# Designing a minibinder against UPF0250 protein H0V34_15105

The target is UPF0250 protein H0V34_15105, from a Gammaproteobacteria bacterium.

Target sequence: MTDDVQTESALKFPCDFPIKIVGHAKGHLREKVVEIIGHHVEELPDTAVTSRFSRHGKYESITAVVPASSRRQLDDIYREISACQSVIMAI

Starting minibinder: SLRRRARRLLRAIKDDPSLPAREKRRREAAVVREVFRREGLPPPVFKFSPEMGEEAASFLIDEAMEVLRNQ

Backbone model:
Amino acid sequence: MTDDVQTESALKFPCDFPIKIVGHAKGHLREKVVEIIGHHVEELPDTAVTSRFSRHGKYESITAVVPASSRRQLDDIYREISACQSVIMAI
Amino acid sequence: SLRRRARRLLRAIKDDPSLPAREKRRREAAVVREVFRREGLPPPVFKFSPEMGEEAASFLIDEAMEVLRNQ
Repeated sequence: MTDDVQTESALKFPCDFPIKIVGHAKGHLREKVVEIIGHHVEELPDTAVTSRFSRHGKYESITAVVPASSRRQLDDIYREISACQSVIMAI
Repeated sequence: SLRRRARRLLRAIKDDPSLPAREKRRREAAVVREVFRREGLPPPVFKFSPEMGEEAASFLIDEAMEVLRNQ
């Protein structure tokens, strides 16, 4: 869900913007997230993407530090990520 | 502080044996959303399902609270 009253008015582009995605580990979440971000940025180095797992491995949290050029680009990324069945939360 | 109070409340919800799991999830999500709101941040959207249990809830909450730490 996109919130039009976001307080991101302080963002200056370009910037390195951290997106956190939490979802089901069993759905190749990391690969899906990297693929989606790649639709919108030219390069996302492997070092920009980190993940960790819940206690029993069922869930994965991914932080992707995205070289974002505009607010519209970020919004498009969030929209596509949120459409994934495996994604539970994006911040 | 707001975050310290929120963590205490979240623990109380988690440890309350009288609450069914669905009610715990609902109350936990409400606490996190209120903290984000008071911090001036867009609240996270939690996609709950009946299959979600304590592991999912704890993980989502911890990850959301970590975002607040980095603000």

All structures here are computed rather than measured, and the effect of each replacement is inferred from how a prediction rates the interface.

## M52D

With M52D, the modelled interface improves greatly. The binder's methionine, in a loop before helix 3, only grazes target Y59 and I88. Aspartate hydrogen-bonds to target H24 and Y59 and packs against the tyrosine ring, so this spot seems to suit a short polar acceptor better than a flexible hydrophobe. The mutant becomes the parent sequence.

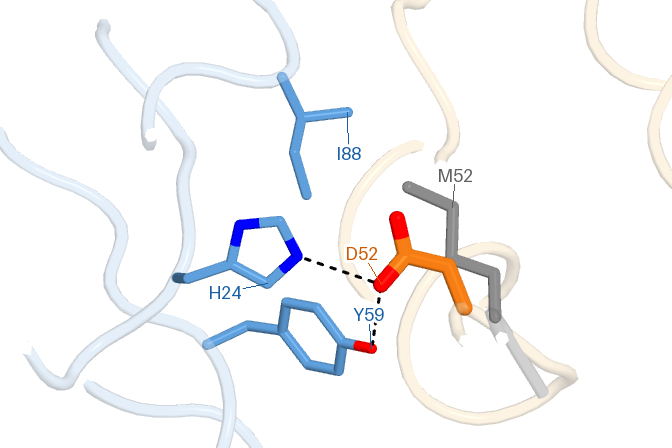
M52D beside target H24, Y59 and I88, with the old side chain in gray, the new one in orange and target residues in blue. Dashes in these pictures mark polar contacts in a single prediction; the text goes by what most predictions agree on, which may be fewer bonds.

## E66R

E66R leaves predicted affinity essentially unchanged. The glutamate on binder helix 3 makes only glancing contact with target R52. Arginine puts a like charge nearby, with no evident penalty, perhaps because the site is peripheral. The parent sequence stays.

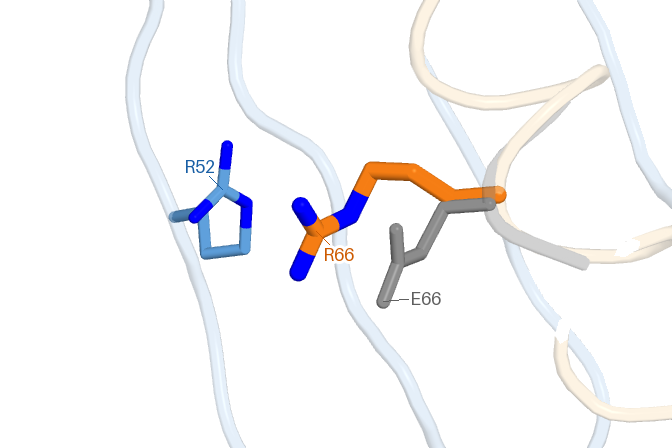
E66R near target R52.

## F46V+A56Y

The modelled interface deteriorates sharply with F46V+A56Y. In the binder's loop, F46 rests on target M89, whereas valine just brushes target I88. On helix 3, tyrosine keeps alanine's contact with target Y59 and extends to I88. The binder shifts, its D52 loses the hydrogen bond to target H24, and its L60 leaves I88. Lost aromatic packing, added bulk or both could be responsible, and neither replacement is kept.

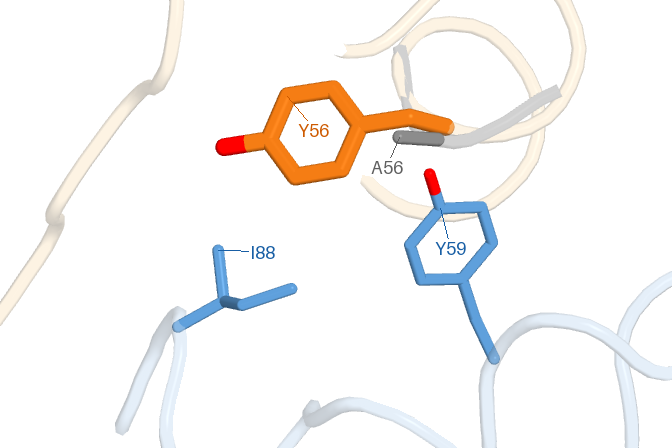
A56Y with target Y59 and I88.

## E55H

Predicted affinity is lower for E55H. This helix 3 glutamate hydrogen-bonds to target S54 and the backbone of H56, and packs against both as well as K58 and Y59. Histidine lies against target S54, R55 and H56 without those hydrogen bonds. A carboxylate probably suits this rather basic stretch better, and E55 is retained.

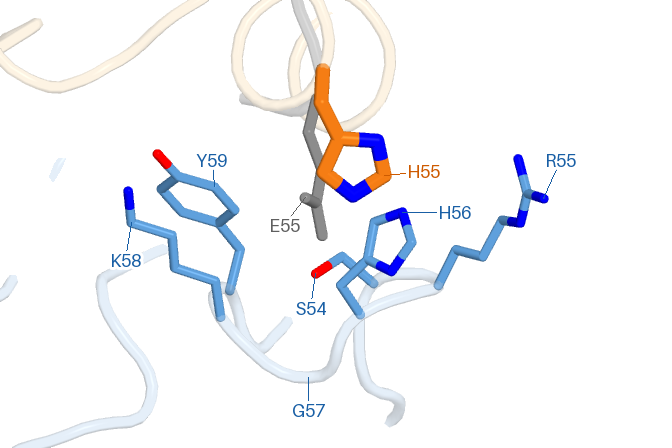
E55H alongside the target segment from S54 to Y59.

## A56N+L60I

A56N+L60I also lowers predicted affinity. Binder N56 adds a hydrogen bond to target Y59, where alanine only packed. One helical turn along, leucine touches target V22, I88 and M89, while isoleucine keeps I88 and trades the others for Y59. Binder E55 also loses its bond to the target H56 backbone. The new hydrogen bond evidently does not compensate, though the two replacements cannot be judged separately. Both are dropped.

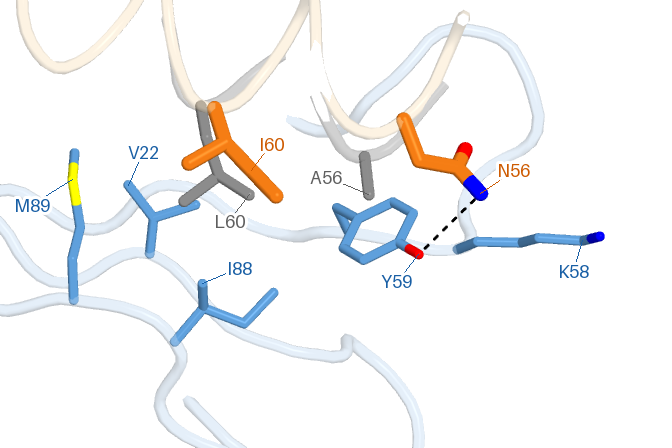
L60I and A56N among target V22, K58, Y59, I88 and M89.

## A56K+E63N

For A56K+E63N, predicted affinity is much lower. Binder K56 reaches past target Y59 to I88. Binder E63, on the same helix, forms salt bridges with target K20 and R52 and a hydrogen bond to S61; asparagine hydrogen-bonds to all of them but has no charge. The binder moves, its E66 takes over the salt bridges, and its D52 parts from target H24 and Y59. Crowding at 56 and lost charge at 63 are both plausible causes. The parent sequence stands.

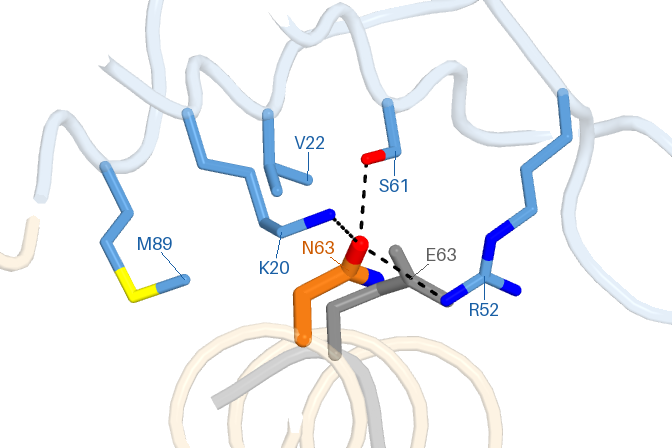
E63N with target K20, V22, R52, S61 and M89.

## F59S

The modelled interface is rated about the same with F59S. That is surprising, since the binder's phenylalanine on helix 3 lies across target V22, F53, S54, Y59, E60 and S61, and serine makes no stable contact. The pose changes, however: binder G40 forms a backbone hydrogen bond to target R71, while binder L41 and P42 meet target L11 and F17. These loop contacts may offset the missing ring. The replacement is not adopted.

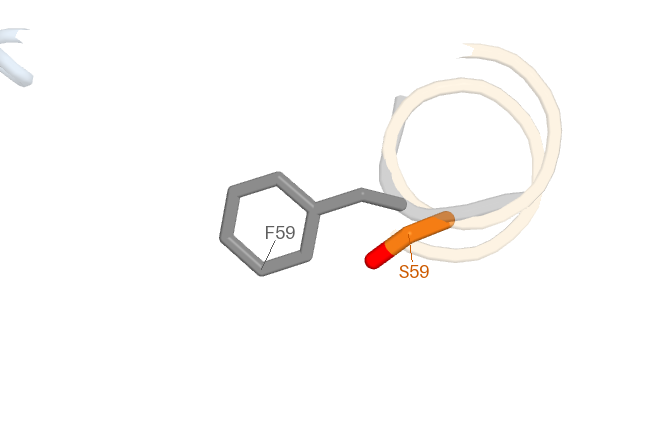
F59S, with the old binder superimposed on the new pose and no target residue near enough to draw.

## E63W

With E63W the modelled interface deteriorates. The binder's tryptophan covers target K20, V22, S61 and M89, but gives up the salt bridges to K20 and R52 and the hydrogen bond to S61. Binder P44 and A64 also come off target M89, although L41 and P42 find new packing. Extra surface appears a poor substitute for an acid facing basic side chains, so E63 stays.

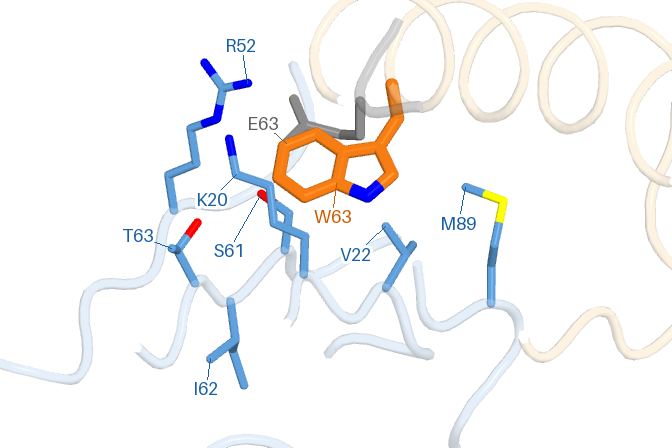
E63W against target K20, V22, R52, S61, I62, T63 and M89.

## F59N

F59N makes no appreciable difference to predicted affinity. Like serine, asparagine loses the ring's broad packing, and the binder shifts to make the same contacts through G40, L41 and P42. The predictions thus tolerate small polar residues here, but in a different pose. The parent sequence keeps F59.

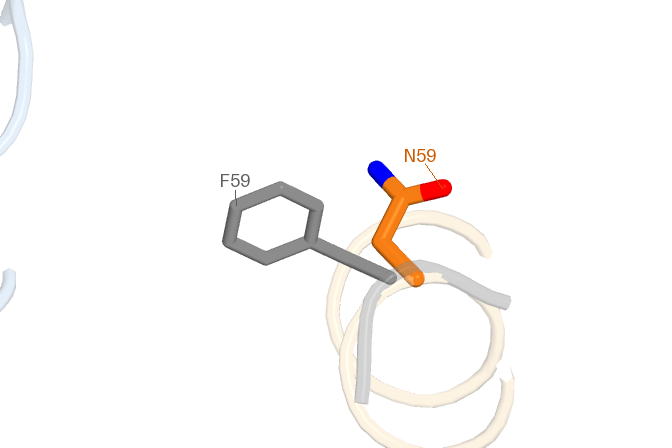
F59N, with the old binder overlaid on the new pose and no target residue within drawing range.

## L60A

Predicted affinity is much higher with L60A. On binder helix 3, leucine contacts target V22, I88 and M89, while alanine touches only M89. Elsewhere, binder V45 gains a backbone-to-backbone hydrogen bond with target A90, and binder K47 packs against target S82. Binder D52 loses target Y59, and binder E55 its bond to the target H56 backbone. My inference is that the smaller side chain lets the binder's loop settle along the target strand. This mutant is the new parent sequence.

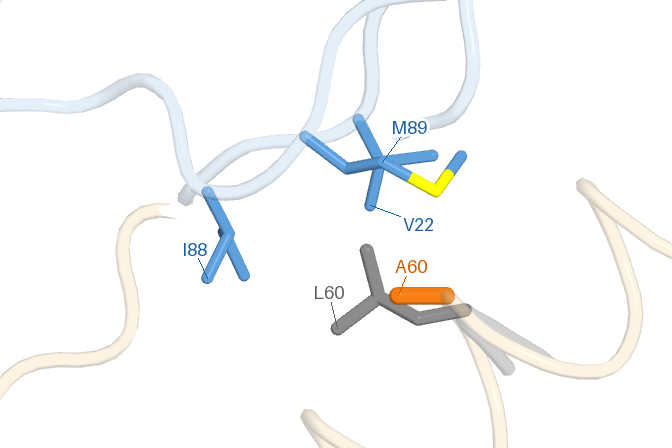
L60A facing target V22, I88 and M89.

## E51D

E51D has no real effect on the modelled interface. Neither acid makes a persistent target contact from this binder loop position, so shortening the side chain has little to disturb. It is not carried forward.

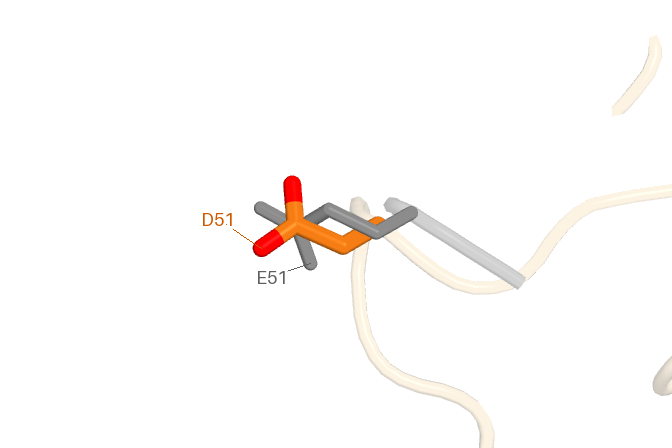
E51D, with no target residue close enough to show.

## D52N

Predicted affinity falls with D52N. The binder's asparagine keeps the hydrogen bond to target H24 and adds packing on target I88, so the contacts alone do not explain the loss. A charged carboxylate may be the better partner for the histidine, which would also fit its advantage over methionine. D52 remains.

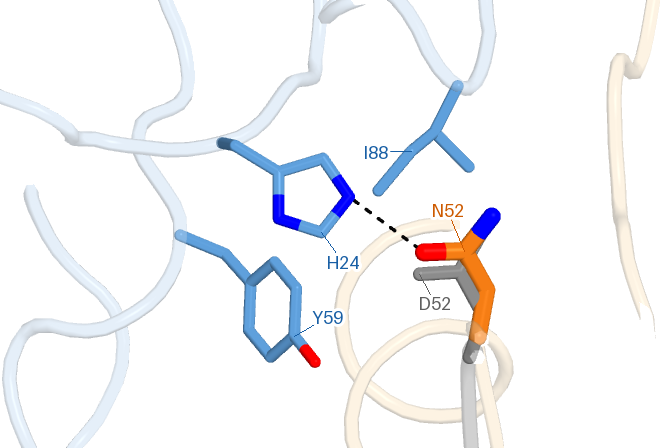
D52N with target H24, Y59 and I88.

## A56Y

On its own, A56Y makes the modelled interface deteriorate severely. Binder A56 sits against target Y59, and tyrosine again adds contact with I88. The ring is probably too large for the space beneath the helix. This suggests that it contributed to the loss with F46V+A56Y, although the parent sequence now carries A60. Alanine is kept.

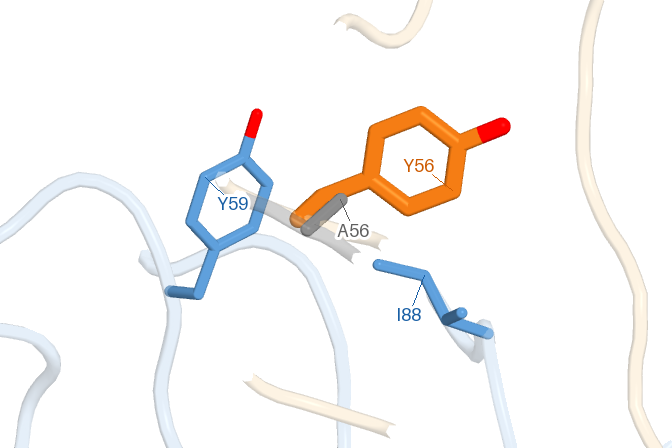
A56Y next to target Y59 and I88.

## K47N

Predicted affinity holds steady with K47N. The binder's loop lysine hydrogen-bonds to the backbone of target S82 and C84 and packs on S82 and I88. Asparagine loses the packing and the C84 bond, but preserves the S82 bond and the main-chain pairing with I88. Lysine's length and charge seem dispensable, but the parent sequence is unchanged.

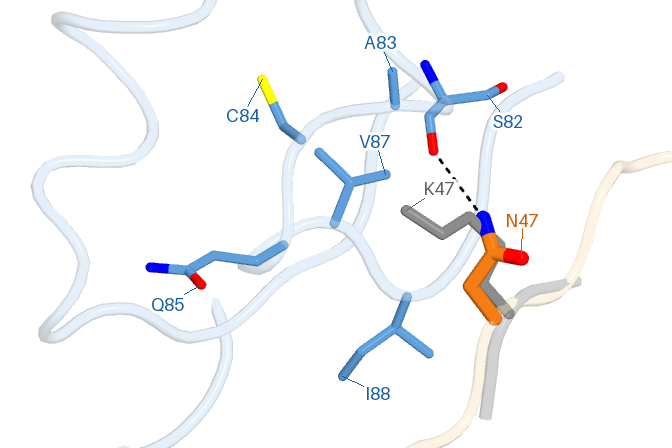
K47N near target S82, A83, C84, Q85, V87 and I88.

## F36L+K47N

The modelled interface improves with F36L+K47N. Leucine on binder helix 2 packs against target I91, as phenylalanine did. Binder N47 now bonds to the backbone of target S82 and V87, and both pairs with and packs on I88. Binder V32 joins in at target I91, G40 bonds to target R71, and L41 reaches target L11, while binder P44 leaves M89 and I91.

Since K47N alone was neutral, the gain presumably comes from F36L or from the combination, perhaps because a smaller residue lets helix 2 approach more closely. Both replacements enter the parent sequence.

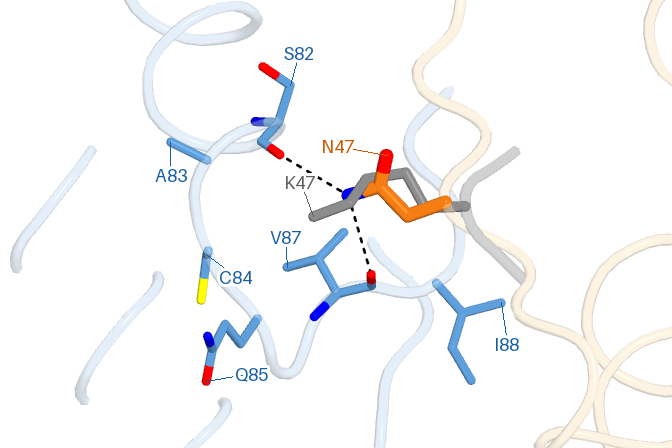
K47N in the double mutant, with target S82, A83, C84, Q85, V87 and I88.

## E55V+A64K

E55V+A64K brings a large drop in predicted affinity. Valine abandons binder E55's salt bridge to target K58 and its packing on Y59. Further along helix 3, lysine replaces an alanine resting on target M89 and reaches to the backbone of target P18 and I91. The pose shifts, pulling binder L36 off target I91 and binder F59 off target F53. Either the lost acid or the added length could be to blame, and the mutant is set aside.

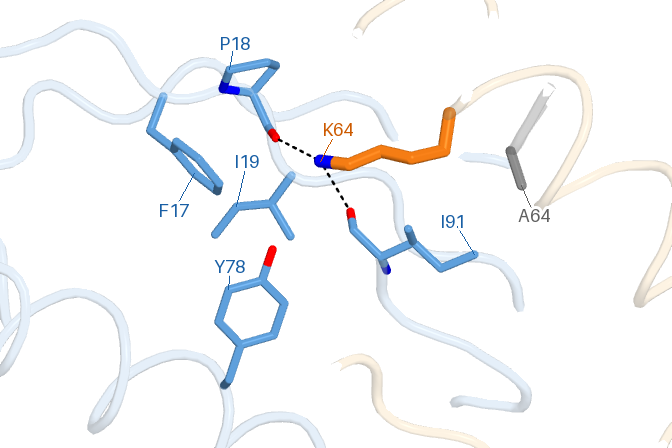
A64K with target F17, P18, I19, Y78 and I91, the old binder superimposed on the new pose.

## E39H

Predicted affinity is far lower for E39H. The glutamate on binder helix 2 only skims target A10, and histidine likewise skims target T7, which hardly explains the result. The effect may be indirect: the contacts recently gained by binder V32, G40 and L41 disappear, and P44 returns to target I91. The parent sequence keeps E39.

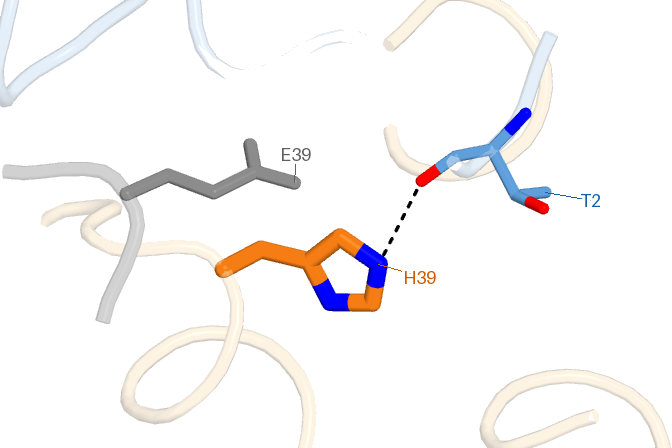
E39H with target T2.

## E39D

With E39D, the modelled interface neither improves nor deteriorates noticeably. The binder's aspartate, like glutamate, makes only marginal contact with target A10. Set beside histidine, this suggests that an acid here helps maintain the local arrangement, whatever its length. The replacement is not taken up.

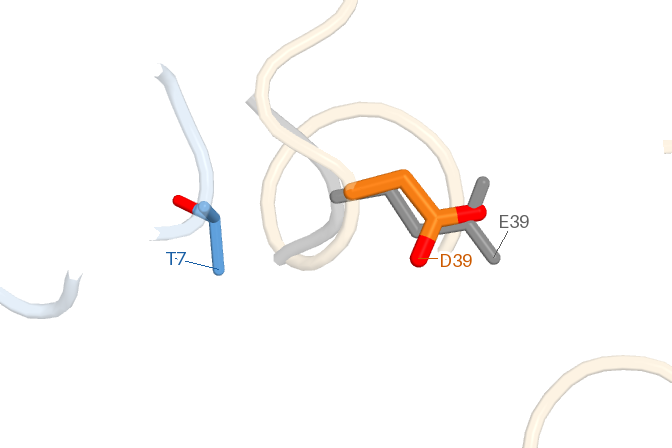
E39D with target T7.

## The resulting design

The best design carries F36L+K47N+M52D+L60A. Its modelled interface is confidently predicted and much improved over the start.

Final sequence: SLRRRARRLLRAIKDDPSLPAREKRRREAAVVREVLRREGLPPPVFNFSPEDGEEAASFAIDEAMEVLRNQ

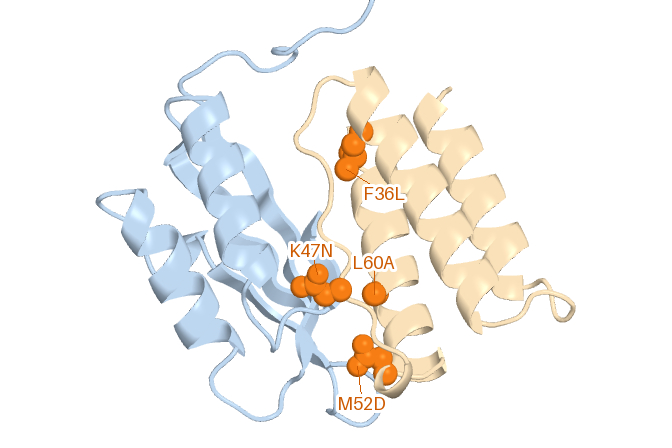
The final complex, with the target in pale blue, the binder in pale orange and side chains that differ from the start as orange spheres.

## What this target wants from a binder

The predictions favor a loop running along the target's terminal strand, with binder V45 and N47 pairing through their backbones with target A90 and I88. Lysine also serves at binder position 47. Hydrophobic side chains surround this pairing: binder V32, L36 and V67 on target I91, binder F46 on target M89, and binder P42 among target F17, L74 and Y78.

On helix 3, the predictions favor small residues against the target's sheet. Alanine is preferred to leucine at binder position 60 and to tyrosine at 56. Every other mutant enlarging 56 or 64 also has lower predicted affinity, though each carries a second replacement. Binder F59 packs broadly, yet can be exchanged at little predicted cost if the pose adjusts.

Acids are favored at binder position 52 facing target H24, at 55 near target K58, and at 63 between target K20 and R52. Position 39 also does better with an acid than with histidine, despite scant contact, while the replacements tried at 51 and 66 matter little. In these models, the things to avoid are removing those favored charges and adding bulk beneath helix 3, even when the larger residue touches more of the target.